Scientist: Which surface does this 63-residue minibinder cover on the Shewanella curlin associated repeat protein?

The target is: MTLNERVHQYYLNATTGVLAIFLCIMSFPSLGQHDLSDINELAIGINNAVNVTQLGDELSINLNQSGFNNQFNSNQLGYNNQIFTHQQGMFNGVTAFQSGADIEASIYQSGFGNRVITSQVGSNLLTDVSQIGTQNLAIIHQTGSNNTIMIQQNGYGSAVGILQWGTMQNVSVTQSN

The starting binder is: EEYKLTPEQREELERLSKELIEAGFTLVEAVNPGENPVYVFVRKPDEDDPSEKVTVKIEQNDQ

Colleague: It covers the target's C-terminal strands. Binder strands 2 and 3 pair with them through backbone hydrogen bonds, while helix 1 lies across target L163 and W165. All structures and binding outcomes here are computed, not measured. Each variant is built on, and compared with, the best design so far, called the template.

Scientist: What do the binder substitutions P37S, R43E and Q60R do?

Colleague: Predicted affinity is lower. Positions 37 and 43 keep their strand pairing, but R60 on strand 3 loses glutamine's hydrogen bonds to target T167, M168 and Q169. That loss is a plausible cause, though simultaneous substitutions cannot be judged separately.

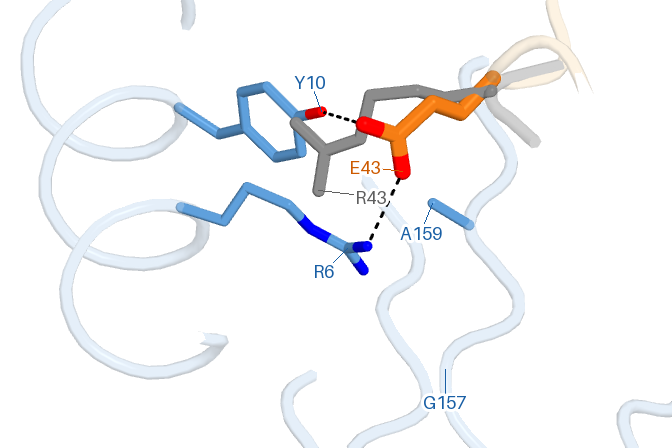
R43E near target G157 and A159, with the old side chain gray, the new one orange and target residues blue. Dashes in these pictures mark polar contacts in a single prediction; the text goes by what most predictions agree on, which may be fewer bonds.

Scientist: And V42K, E52D and V56Q?

Colleague: This variant is inferior by the score. Loop residue 52 loses its hydrogen bonds to target S158 and Q175, perhaps because aspartate is shorter. Q56 still meets target V173, but sets a polar group beside a hydrophobic one, and K42 hardly engages.

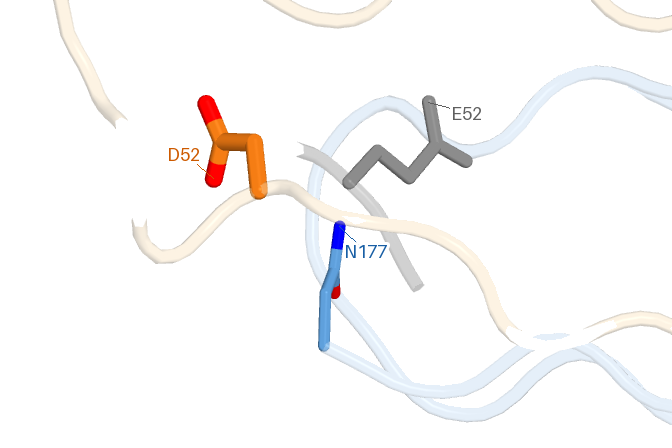
E52D beside target N177.

Scientist: What about Y3Q, L16P and T55S?

Colleague: The modelled interface deteriorates. Position 3 lets go of target G166 and position 16 of target H141, while S55 stays paired. Proline lacks a backbone amide hydrogen, so it may also distort helix 1.

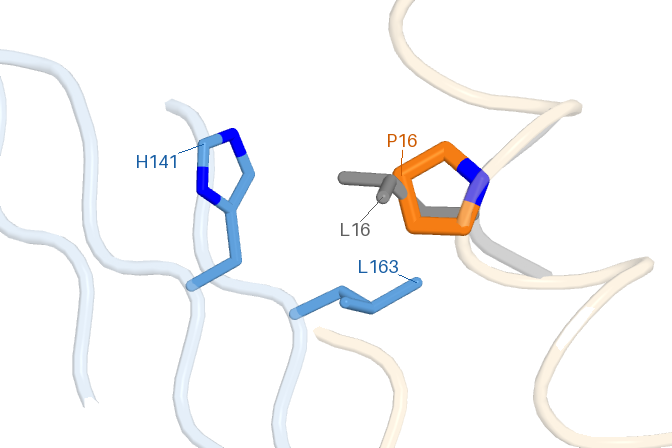
L16P with target H141 and L163.

Scientist: How do L13R, P37V and V56I fare?

Colleague: Predicted affinity is higher, and this becomes the template. R13 leaves target L163 but stays on W165, and the neighbouring binder E12 now hydrogen bonds to target H141 and W165. V37 and I56 retain their target partners, W165 and V173. Arginine may help orient E12, and valine generally suits a strand better than proline.

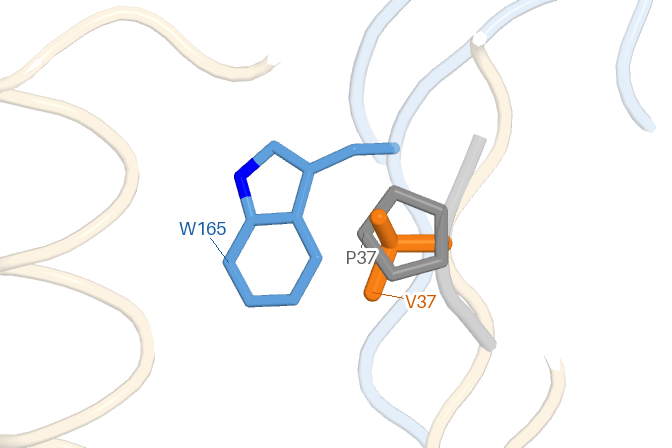
P37V against target W165.

Scientist: What happens with F25Y, E35Q and E52L?

Colleague: They are predicted to destabilize the complex. All three sit in loops. Leucine cannot make glutamate's hydrogen bonds to target S158 and Q175, and Y25 loses target L137, possibly because its hydroxyl suits that hydrophobic patch poorly. Position 35 has little contact to lose.

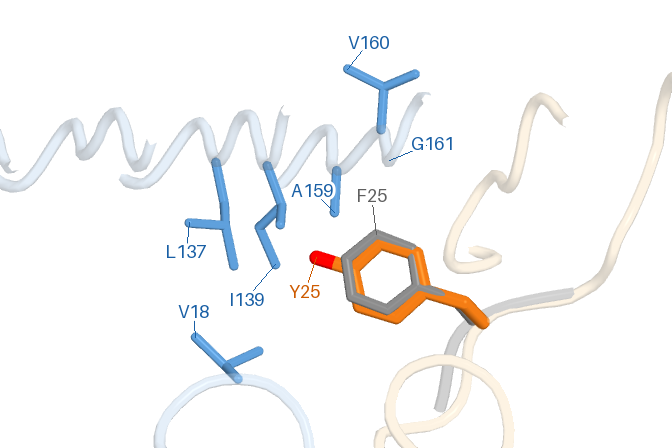
F25Y among target L137, I139, A159 and V160.

Scientist: And V38I, K53Y and I56L?

Colleague: Predicted affinity is far lower. These strand residues keep their contacts with target V171, S176 and V173, respectively, and I38 adds Q169. Binder N36 slips off target G166, but the contacts do not explain so large a drop.

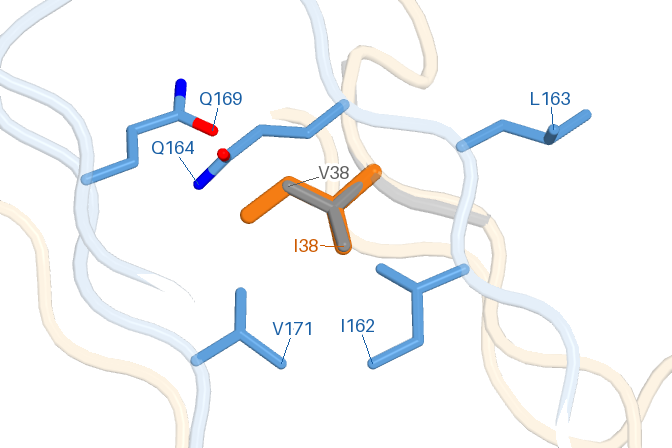
V38I near target I162, Q169 and V171.

Scientist: What follows from F25M, F41A and V54N?

Colleague: They are expected to reduce affinity. M25 still covers the hydrophobic patch, and N54 trades packing for a hydrogen bond with target Q175. A41 keeps its strand pairing but lacks the ring that rests on target G161 and L163, a likely cost.

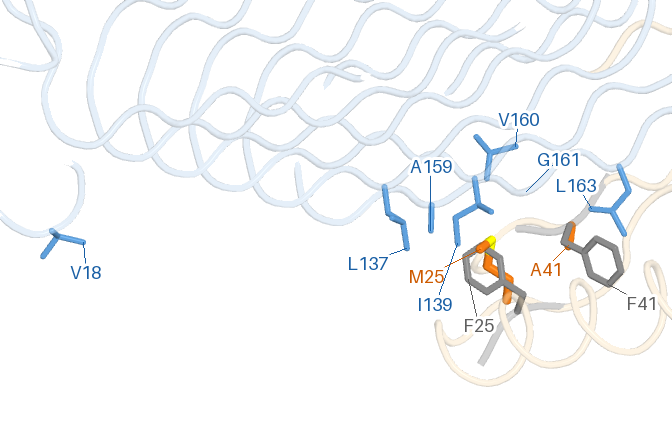
F25M and F41A with target L137, I139, G161 and L163.

Scientist: How about R13L, V37P and Q60S?

Colleague: The modelled interface deteriorates sharply. With positions 13 and 37 reverted, binder E12 loses target H141 and binder Y39 no longer packs against target L163. S60 still bonds to target Q169 but seems too short to reach the T167 backbone.

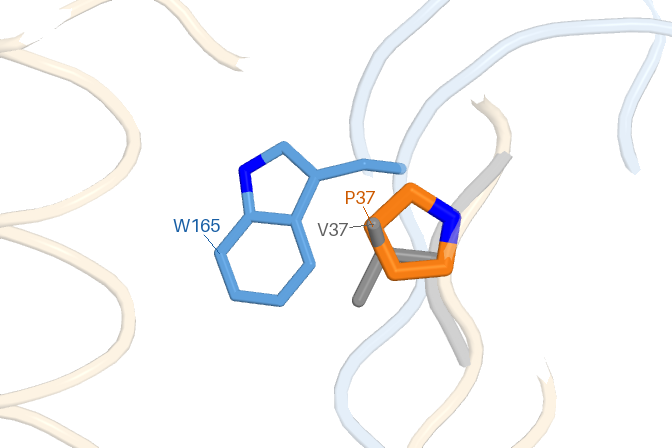
V37P beside target W165.

Scientist: And R15N, S51L and K57Y?

Colleague: Predicted affinity is essentially unchanged, so the template stays. Helix position 15 has no lasting target contact, and loop position 51 only grazes the surface. Position 57 pairs with target S172 through its backbone, which tyrosine preserves.

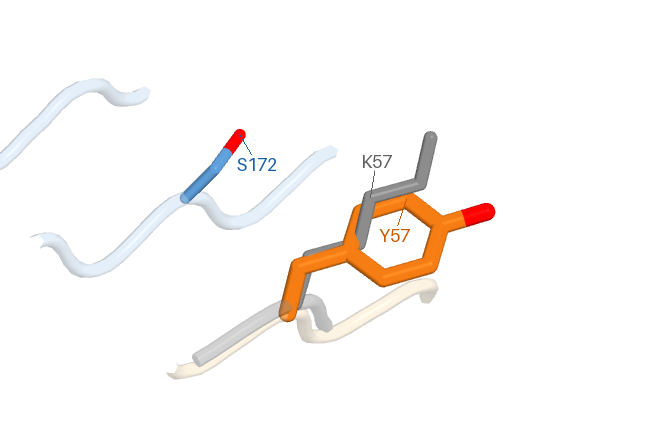
K57Y next to target S172.

Scientist: What do R13L, V54L and T55K give?

Colleague: The result is inferior by the score. L54 and K55 keep their contacts with target Q175 and T174. L13 regains target L163, yet binder E12 loses its hydrogen bonds to target H141 and W165. Both variants containing R13L separate E12 from H141, suggesting that arginine supports this contact.

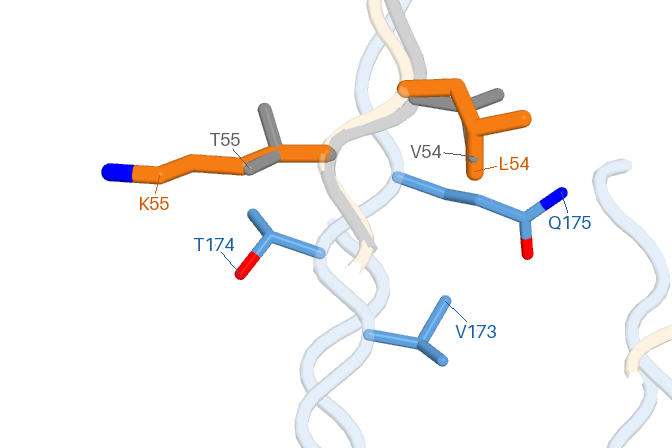
V54L and T55K along target V173, T174 and Q175.

Scientist: What about S17W, N36I and I58W?

Colleague: They are predicted to destabilize the complex greatly. I36 loses all of asparagine's hold on the target, including a hydrogen bond to the T167 backbone. W58 meets target Q169 instead of V171, perhaps being too bulky for isoleucine's place. Helix position 17 still only brushes target L163.

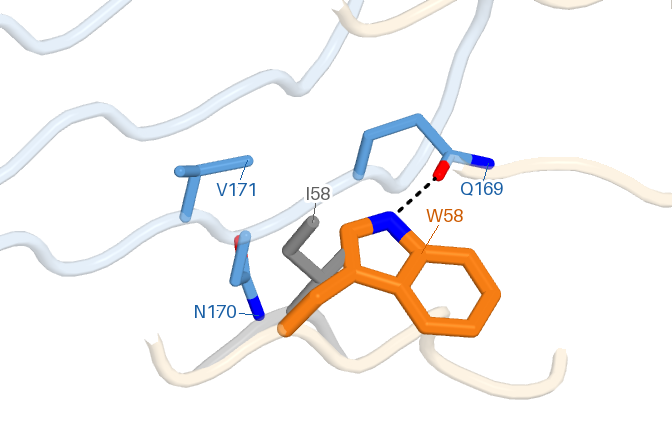
I58W near target Q169, N170 and V171.

Scientist: And F25K, V38F and E52Y?

Colleague: This variant is far inferior by the score. It has no reliable modelled placement, so only the old contacts offer clues. Lysine would bring charge to the hydrophobic patch, phenylalanine might crowd target V171, and tyrosine might forfeit the bonds to target S158 and Q175.

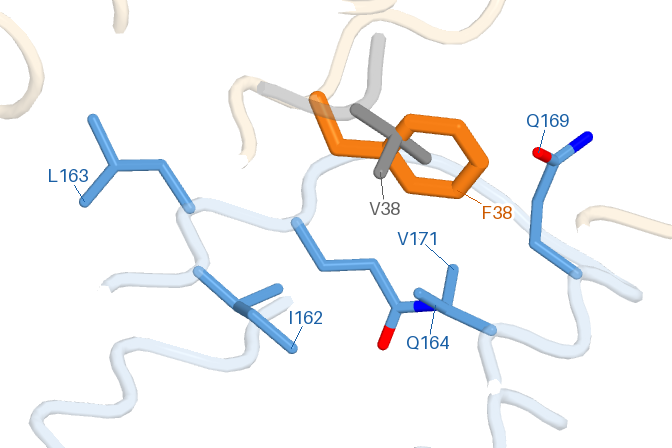
V38F with target I162, Q164 and V171.

Scientist: How do L5M, E29K and P50D fare?

Colleague: The modelled interface improves, making this the template. M5, in the N-terminal loop, stays against target W165. Binder Y3 gains target W165 and G166, and binder V40 gains target V173. Flexible methionine may let the loop settle around the tryptophan, although K29 and D50, which make no steady target contact, could contribute indirectly.

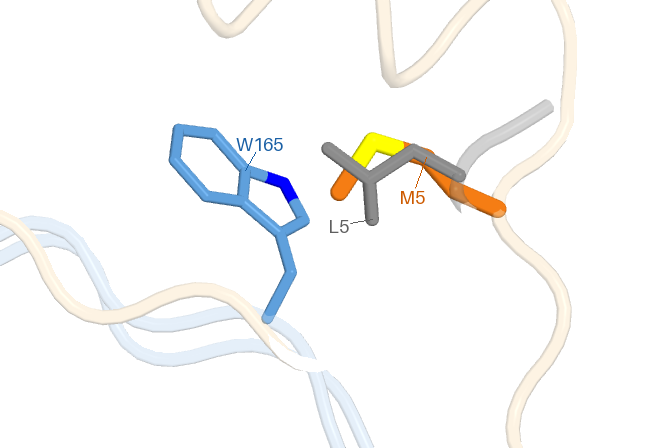
L5M against target W165.

Scientist: What happens with L16K, L20N and F25Y?

Colleague: Predicted affinity is much lower, and the binder cannot be placed with confidence. In the template, the two helix leucines together cover target I139, H141, L163 and W165. Charged or polar replacements probably suit that largely nonpolar face badly, and F25Y may add to the cost.

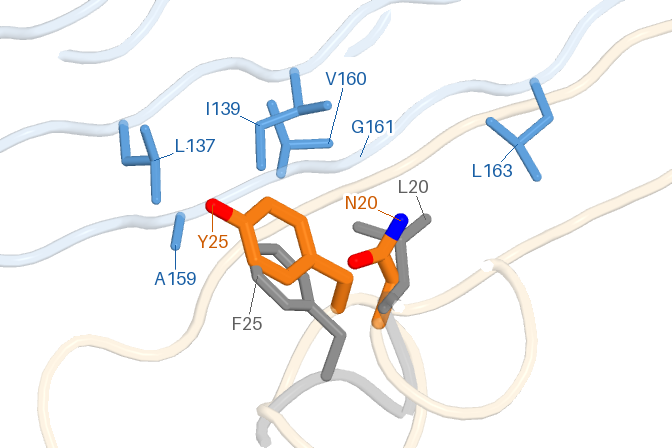
F25Y and L20N, overlaid on the template's pose, near target L137, I139 and L163.

Scientist: And E12I, L16K and N36F?

Colleague: These are expected to reduce affinity substantially. I12 cannot hydrogen bond to target H141 or W165, and K16 retains only target L163. F36 lies against target G166 and Q169 but loses the bond to T167. Polar and nonpolar side chains appear to have distinct places here.

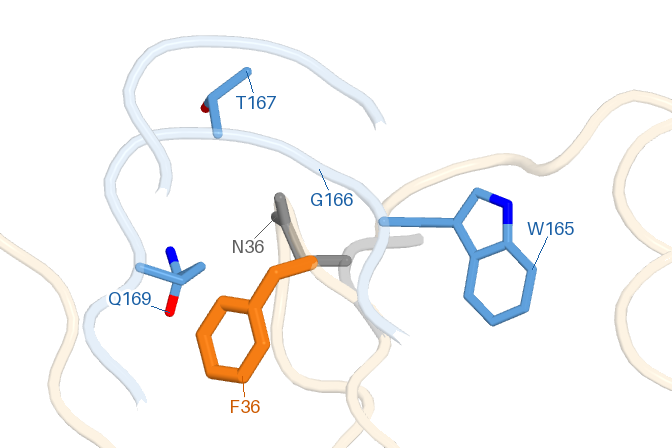
N36F beside target G166, T167 and Q169.

Scientist: What do V42I, D49Q and S51K do?

Colleague: The variant is about level by the score, and the template is kept. The larger I42 on strand 2 now rests against target V160 and Q175, with no evident net benefit. Loop positions 49 and 51 have little or no target contact either way.

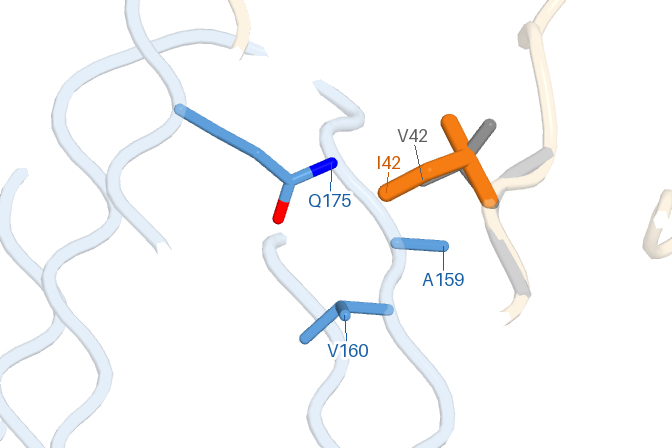
V42I near target A159, V160 and Q175.

Scientist: How about E12Y, K53R and I58K?

Colleague: The modelled interface deteriorates markedly. Y12 touches target H141 but loses glutamate's hydrogen bonds. K58 exchanges packing on target V171 for a bond to Q169, probably a poor substitute for hydrophobic burial. R53 keeps its backbone pairing.

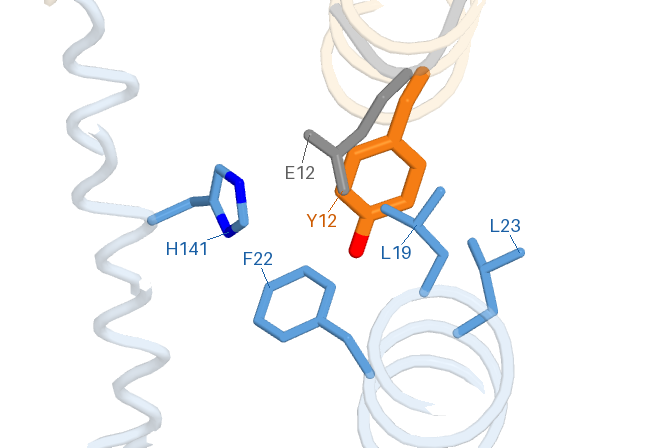
E12Y with target H141, L19, F22 and L23.

Scientist: Which design comes out best overall?

Colleague: The template carrying L5M, L13R, E29K, P37V, P50D and V56I. It is far superior to the start by the score, and its interface is predicted with confidence.

Its sequence is: EEYKMTPEQREERERLSKELIEAGFTLVKAVNPGENVVYVFVRKPDEDDDSEKVTIKIEQNDQ

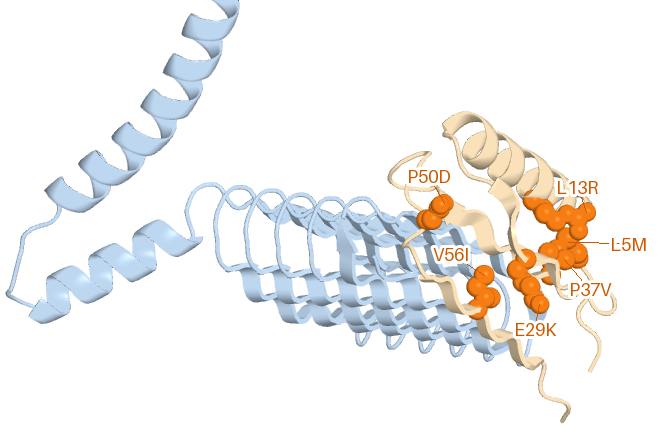
The whole final complex, with the target pale blue, the binder pale orange and side chains that differ from the start as orange spheres.

Scientist: What does this target want from a binder?

Colleague: The predictions favor two strands paired along target A159 to W165 and N170 to S176. Branched hydrophobic side chains at binder 38, 40, 56 and 58 cover target I162, V171 and V173. Binder L16, L20, F25 and F41 supply nonpolar cover for the patch around target I139 and L163, while binder Y3, M5, R13 and V37 surround target W165.

They also favor polar side chains with suitable reach: binder E12 for target H141 and W165, N36 and Q60 for the target T167 backbone, and E52 for target S158 and Q175.

Binder positions 15, 49, 51 and 57 appear tolerant. Although the substitutions come in groups, the predictions argue against proline within the helix, charge at the hydrophobic positions, large rings at 38 or 58, removing the ring at 41, and replacing those hydrogen-bonding side chains.